# Tuning a minibinder against a Sphingomonas DUF6894 protein

The target, a DUF6894 domain-containing protein from an unclassified Sphingomonas: MPQYYFHIHNGSGLTPDEEGQDLPGPREAHAAALAGIRSLLAGEVDEGSLDLDGRLEITDALGEPVRTVPFAEAVAVTPPGRENR

The starting 63-residue minibinder: SLEDRIREYERLAREYARLVAAAGRDSEDGREYYRKYQHAKFKAKLNSIVLEERKKREEEEEE

The binder's second helix supplied most contacts, placing Phe42 and Leu46 on a hydrophobic patch around the target's Phe6. Nearby, the target offered a helix face around Gly36 and a polar loop bearing acidic Asp17 and Glu19.

All structures and binding outcomes here were computed, not measured. Each variant was compared with the parent sequence, the best design so far, and only improvements were carried forward. Residues belong to the binder unless assigned to the target.

## 1. Gln38→Arg + Phe42→Gly

Gln38→Arg + Phe42→Gly was a large predicted regression from the parent sequence, yielding no reliable complex. Gln38 had hydrogen-bonded to the target's Asn10 and Glu44, while Phe42 had covered the hydrophobic patch. Removing that ring probably left a cavity, though arginine may also have hurt.

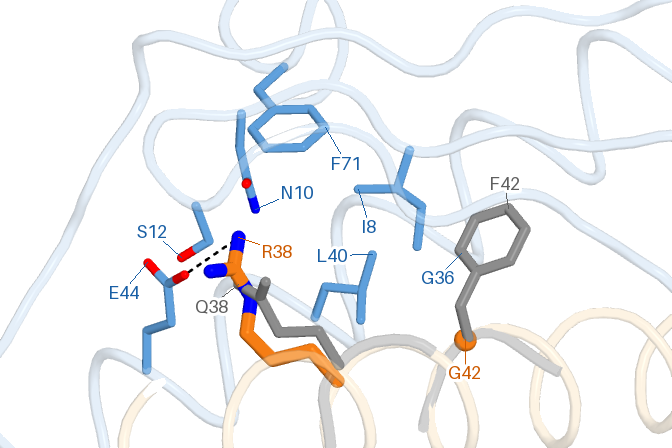
Gln38→Arg + Phe42→Gly near target Ile8, Asn10 and Glu44, with old side chains gray, new ones orange and target residues blue. These views use one predicted model apiece and draw its polar contacts as dashes; a bond that most other predictions lack is treated as absent in the text.

## 2. Lys41→Ser

The Lys41→Ser variant was expected to bind about the same. On helix 2, lysine had only grazed the target's Ser39 and Leu40, and serine still brushed the former, suggesting there was little to lose.

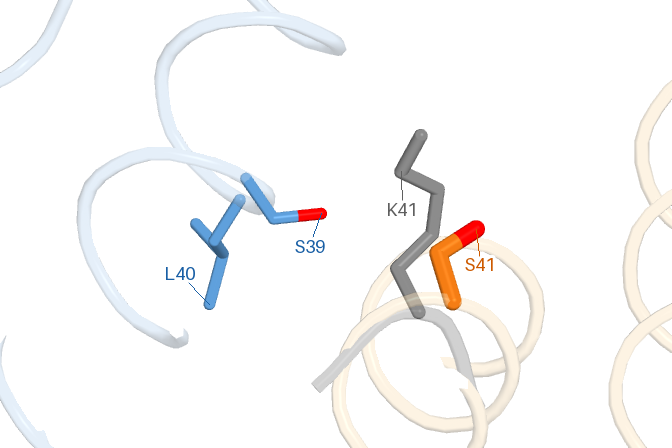
Lys41→Ser beside target Ser39 and Leu40.

## 3. Arg35→Phe + Leu46→Arg

Applied to this binder, Arg35→Phe + Leu46→Arg was predicted to be highly detrimental, and no trustworthy pose emerged. Phenylalanine could not reproduce Arg35's hydrogen bond from helix 2 to the target's Thr15. Replacing Leu46 may also have forced a charge against the target's nonpolar Phe6 and Ala32.

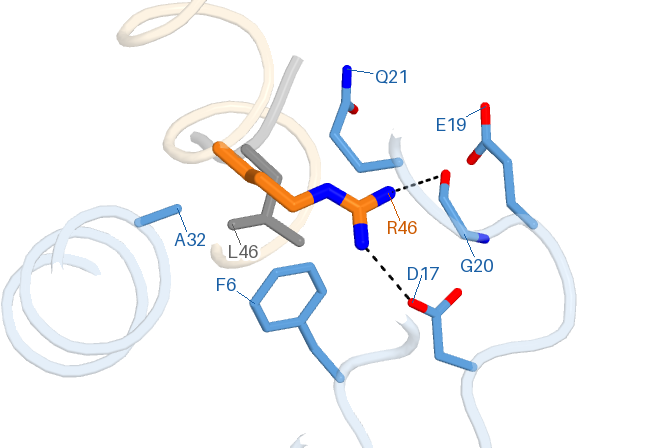
Leu46→Arg near target Phe6, Gln21 and Ala32.

## 4. Gln38→Glu + Val50→Phe

With Gln38→Glu + Val50→Phe, the modelled complex seemed more loosely bound. Glu38 kept the hydrogen bond to the target's Asn10 but put a negative charge beside its Glu44. Repulsion may have outweighed Phe50's added packing, farther along helix 2, against target Leu23 and Ala32.

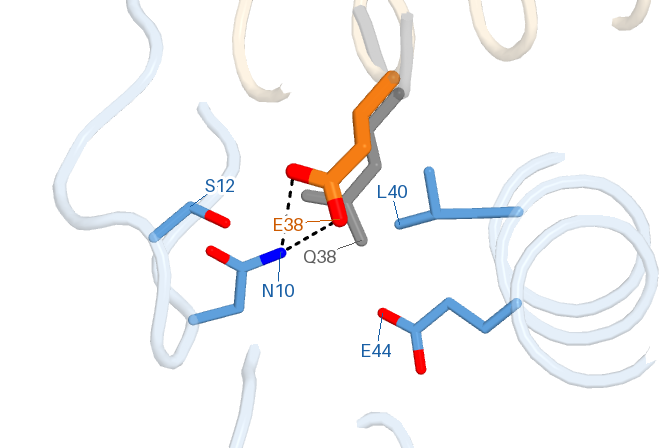
Gln38→Glu beside target Asn10 and Glu44.

## 5. Arg25→Phe + Leu46→Phe

In short, the prediction for Arg25→Phe + Leu46→Phe was much worse. The binder could not be placed confidently, leaving the cause uncertain. Loop residue Arg25 had scarcely met the target, whereas Leu46 had rested on its Phe6 and Ala32, where a ring may fit less well.

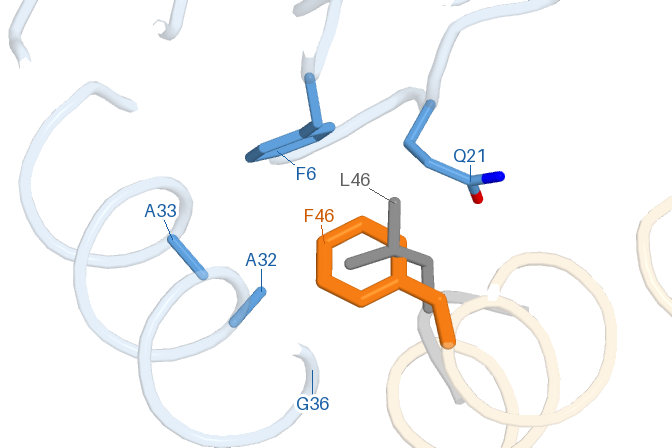
Leu46→Phe near target Phe6 and Ala32.

## 6. His39→Gln + Glu63→Gln

The His39→Gln + Glu63→Gln variant showed improved predicted binding and became the parent sequence. On helix 2, Gln39 retained histidine's packing against the target's Thr15 and added a hydrogen bond to the backbone of its Pro16. Terminal position 63 made no lasting contact, so Gln39 seemed the likelier contributor, although it was not tested alone.

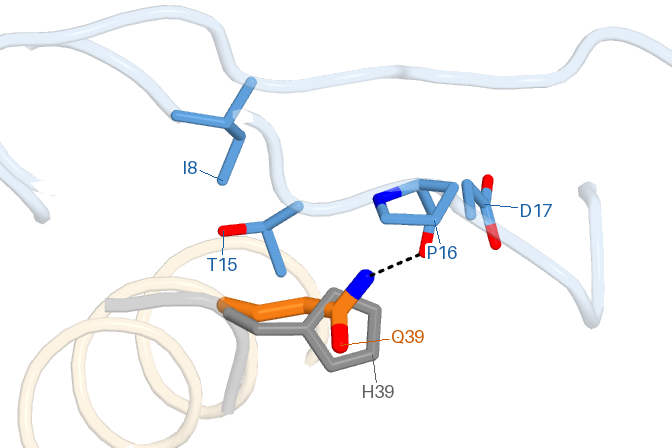
His39→Gln beside target Thr15 and Pro16.

## 7. Lys41→Ser

Against the new parent sequence, Lys41→Ser was a predicted regression. Light contacts with the target's Ser39 and Gly43 disappeared, and Arg35 lost its hydrogen bond to the backbone of target Ser12. The cost may therefore have been indirect.

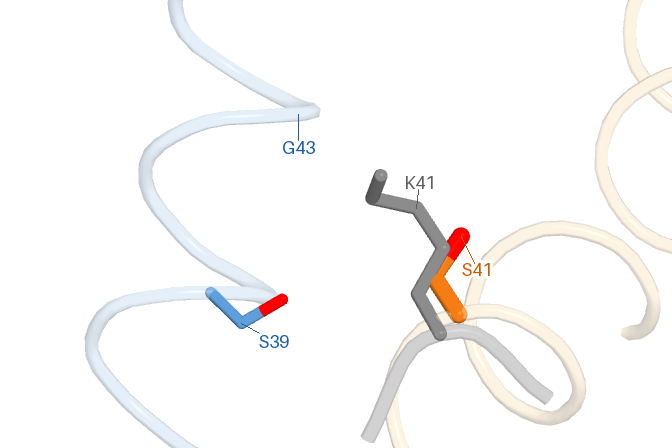
Lys41→Ser near target Ser39 and Gly43.

## 8. Lys43→Phe + Lys45→Tyr

The Lys43→Phe + Lys45→Tyr variant was expected to bind far worse and gave no dependable structure. Phenylalanine removed the charge that had paired helix 2 with the target's Asp17 and Glu19. Tyrosine may also have crowded the target's Ala35, Gly36 and Ser39, where Lys45 had lain.

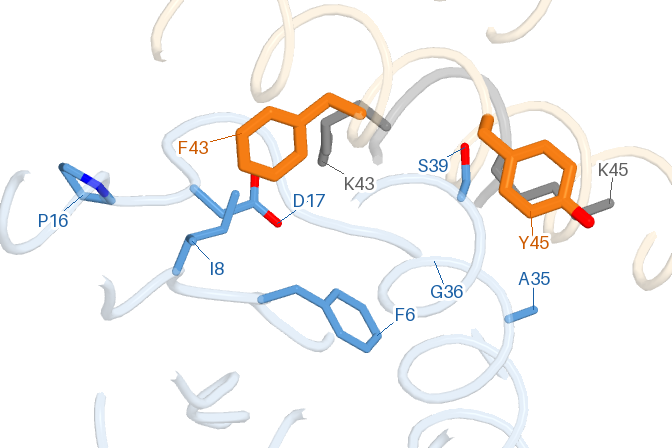
Lys43→Phe + Lys45→Tyr near target Asp17, Gly36 and Ser39.

## 9. Lys56→Arg

Lys56→Arg was predicted to be neutral for binding. This substitution late in helix 2 preserved the charge, and neither side chain consistently reached the target.

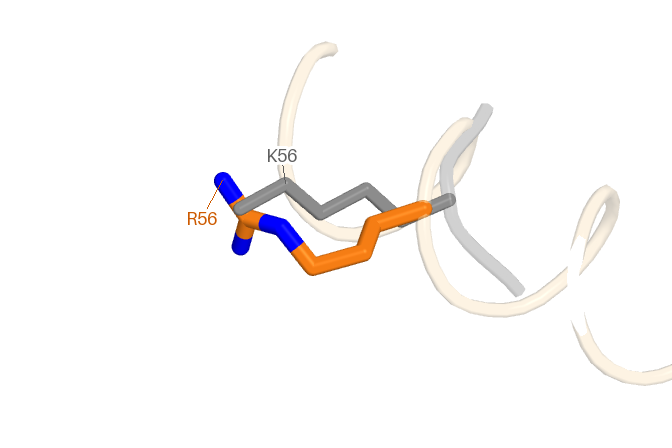
Lys56→Arg, with no target residue close enough to draw.

## 10. Arg35→His + Phe42→Trp

With Arg35→His + Phe42→Trp, the modelled complex seemed far more loosely bound, and its arrangement was uncertain. Phe42 had nestled between the target's strands and helix, in a space perhaps too small for tryptophan. Shorter histidine may also have lost Arg35's hold on target Ser12.

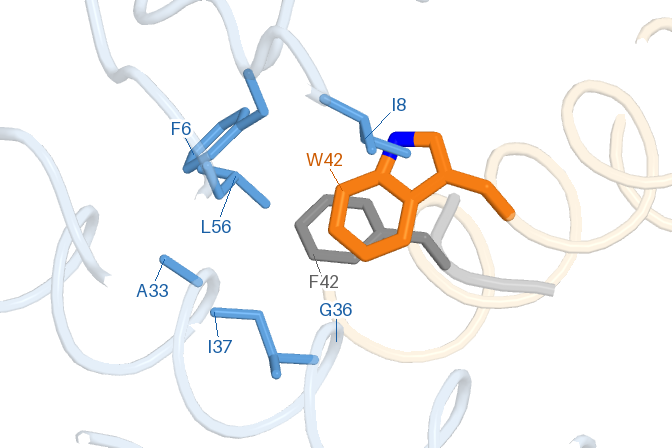
Phe42→Trp among target Phe6, Ile8, Gly36 and Leu56.

## 11. Lys45→Gly

In a word, the prediction for Lys45→Gly was better, and this variant became the parent sequence. Glycine gave up most of lysine's packing on the target's Ala35, Gly36 and Ser39. However, Gln38 gained a hydrogen bond to target Ser12, Lys41's backbone gained one to target Ser39, and Gln39 reached target Ile8. Although glycine usually destabilizes helices, removing bulk may have let this one settle closer.

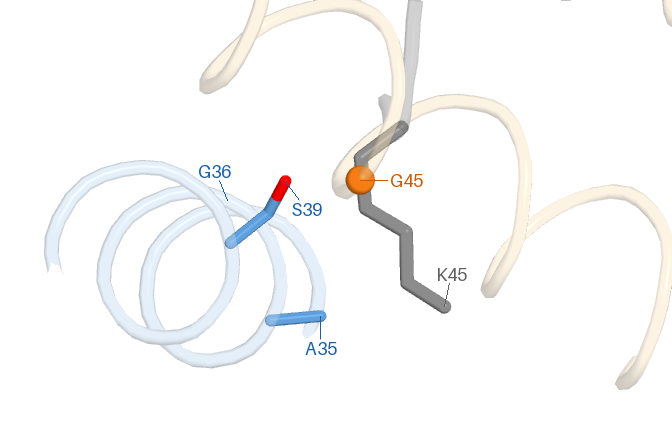
Lys45→Gly opposite target Ala35, Gly36 and Ser39.

## 12. Lys41→Ser

The Lys41→Ser variant showed essentially unchanged predicted binding. Position 41 now bonded to the target's Ser39 through its backbone, which serine did too. The effect of this substitution evidently depended on the surrounding sequence.

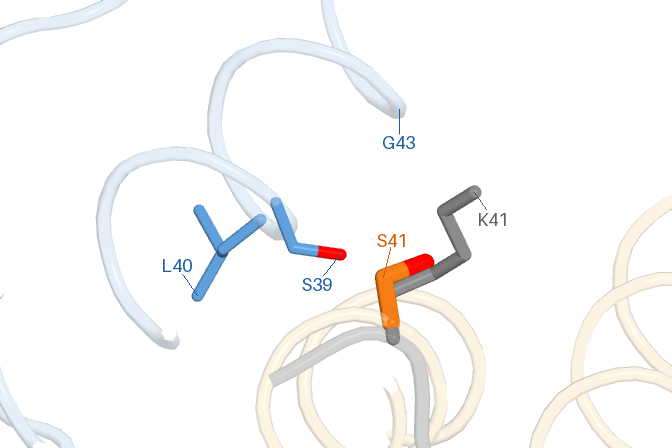
Lys41→Ser near target Ser39, Leu40 and Gly43.

## 13. Gln38→Leu + Lys43→Arg

Gln38→Leu + Lys43→Arg was a large computed step backward. Leucine lost Gln38's hydrogen bonds to the target's Asn10 and Ser12. Arg43 kept both salt bridges and added bonds to target Gly20 and Gln21, but Arg5 lost its links to target Glu19 and Gln21. Both the missing amide and competition between arginines were plausible causes.

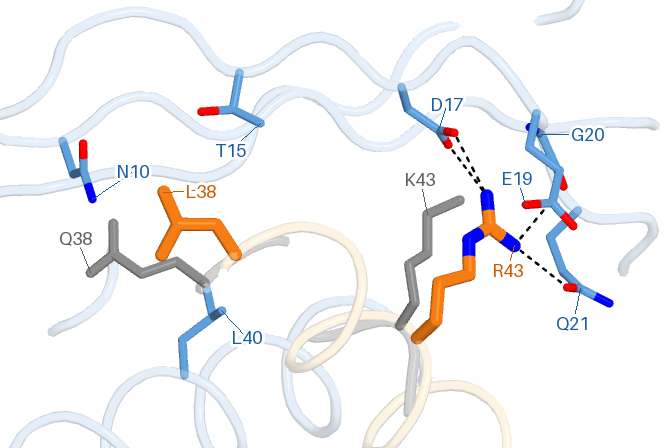
Gln38→Leu + Lys43→Arg near target Asn10, Asp17 and Glu19.

## 14. Arg35→Leu + Phe42→Tyr

The Arg35→Leu + Phe42→Tyr variant was expected to bind much worse. Leucine lost the hydrogen bond to the target's Ser12 backbone, and tyrosine lost packing against its Ala33 and Ile37. The added hydroxyl may have suited this nonpolar pocket poorly.

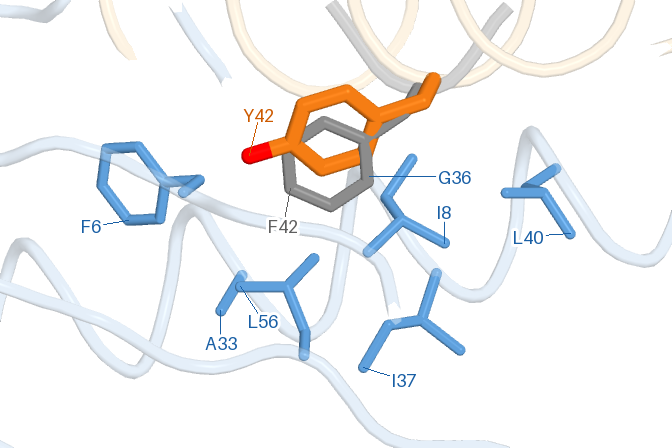
Phe42→Tyr among target Phe6, Ala33 and Ile37.

## 15. Leu46→Phe + Val50→Trp

Leu46→Phe + Val50→Trp was predicted to be detrimental to binding. Phe46 kept leucine's partners, and Trp50 packed against the target's Leu23, Glu28 and Ala32, where valine had made little contact. Arg5, however, lost its salt bridge to target Glu19, so the extra bulk may have shifted the binder.

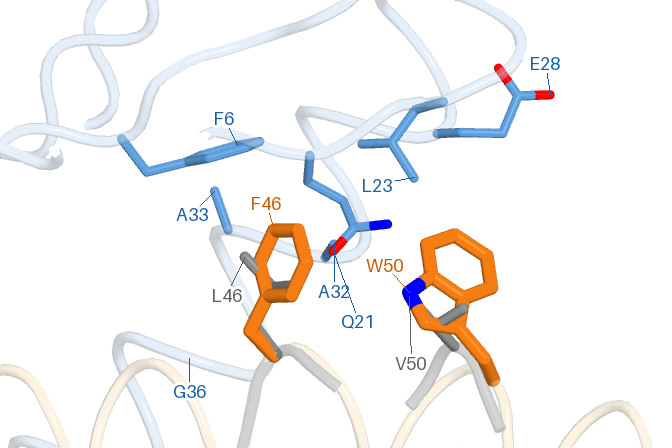
Leu46→Phe + Val50→Trp near target Phe6, Leu23 and Ala32.

## 16. Arg5→Ala + Ile49→Val

With Arg5→Ala + Ile49→Val, the modelled complex seemed about as tightly bound. On helix 1, alanine lost Arg5's bonds to the target's Glu19 and Gln21. On helix 2, valine kept target Ala35 but lost target Ala32. The contacts did not explain this tolerance.

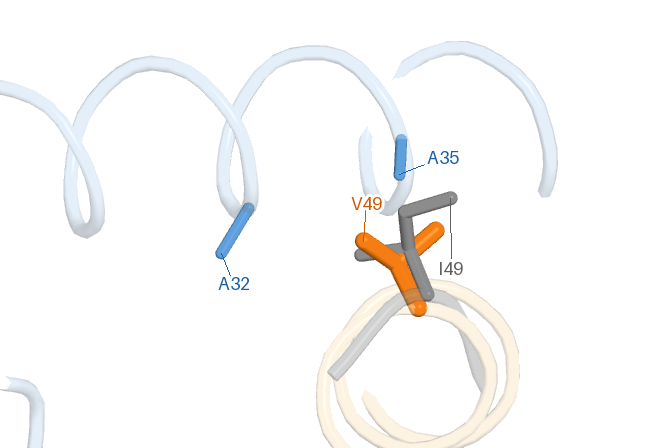
Ile49→Val beside target Ala32 and Ala35.

## 17. Arg35→Tyr + Gln39→Asn

Summed up in a word, the prediction for Arg35→Tyr + Gln39→Asn was worse. Hydrogen bonds to the target's backbone at Ser12 and Pro16 vanished, as did packing on its Ile8. Asparagine, one carbon shorter than glutamine, probably lacked the reach, though tyrosine may have shared the blame.

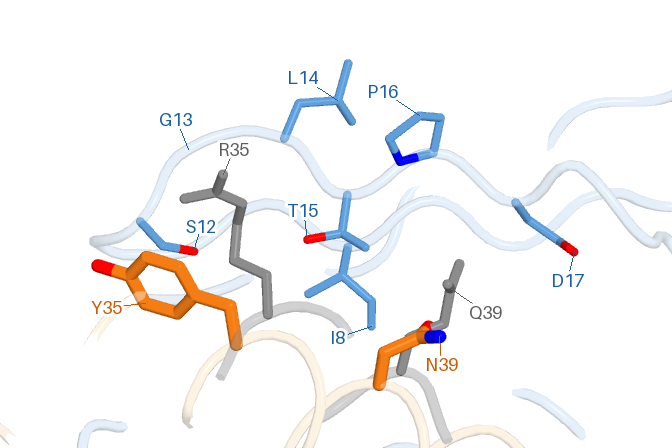
Arg35→Tyr + Gln39→Asn near target Ile8, Ser12 and Pro16.

## 18. Glu8→Arg + Tyr37→Phe

The Glu8→Arg + Tyr37→Phe variant showed improved computed binding and became the parent sequence. On helix 1, Arg8 formed a salt bridge with the target's Glu19, where glutamate had made no stable contact. On helix 2, Phe37 packed against target Gly43 and Glu47, whereas tyrosine had only skimmed the former. Either complementary charge or closer ring packing could have helped.

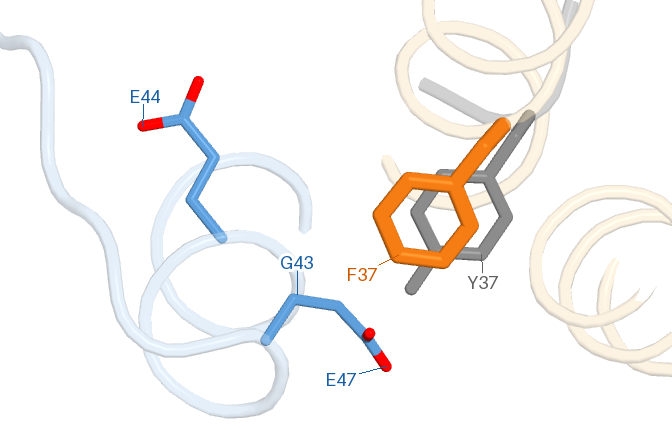
Tyr37→Phe beside target Gly43 and Glu47.

## 19. Leu2→Ile + Leu46→Ile

Leu2→Ile + Leu46→Ile was a predicted regression. Position 2, on helix 1, lost a faint contact with the target's Gln21. Ile46 kept leucine's partners, but Arg5 let go of target Glu19 and Gly20. Isoleucine's branching may have altered the fit, though the contacts gave no clear cause.

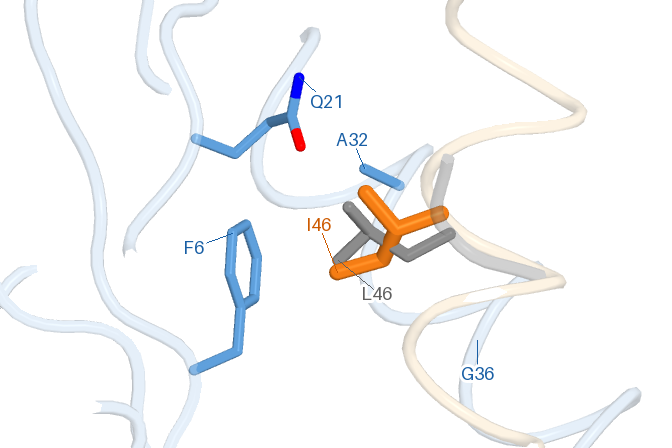
Leu46→Ile near target Phe6, Gln21 and Ala32.

## The resulting design

The best design was variant 18: SLEDRIRRYERLAREYARLVAAAGRDSEDGREYYRKFQQAKFKAGLNSIVLEERKKREEEEEQ

It carried Glu8→Arg + Tyr37→Phe + His39→Gln + Lys45→Gly + Glu63→Gln and was predicted to bind far better than the start, with a confidently modelled interface.

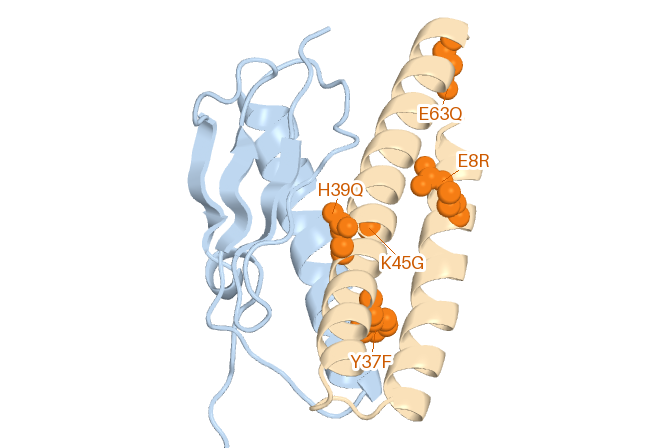
The final complex, with the target pale blue, the binder pale orange and substituted side chains as orange spheres.

## What this target wants from a binder

The predictions favored Phe42 and Leu46 on the hydrophobic patch around the target's Phe6. Every replacement fared worse, even conservative ones, although each came with a second substitution.

Along the target's polar loop, they favored long hydrogen-bonding side chains: Arg35, Gln38 and Gln39. Its acidic residues were best matched by positive charge, with Lys43 facing target Asp17 and Glu19, and Arg8 also engaging the latter. Against the target's helix, glycine was preferred to lysine at position 45, the only gain isolated to one substitution, while Phe37 helped or was at least tolerated.

The predictions argued against variants that resized Phe42, charged position 46, placed an acid beside target Glu44, or put large rings at positions 45, 46 or 50. Extra contacts alone did not ensure better predicted binding.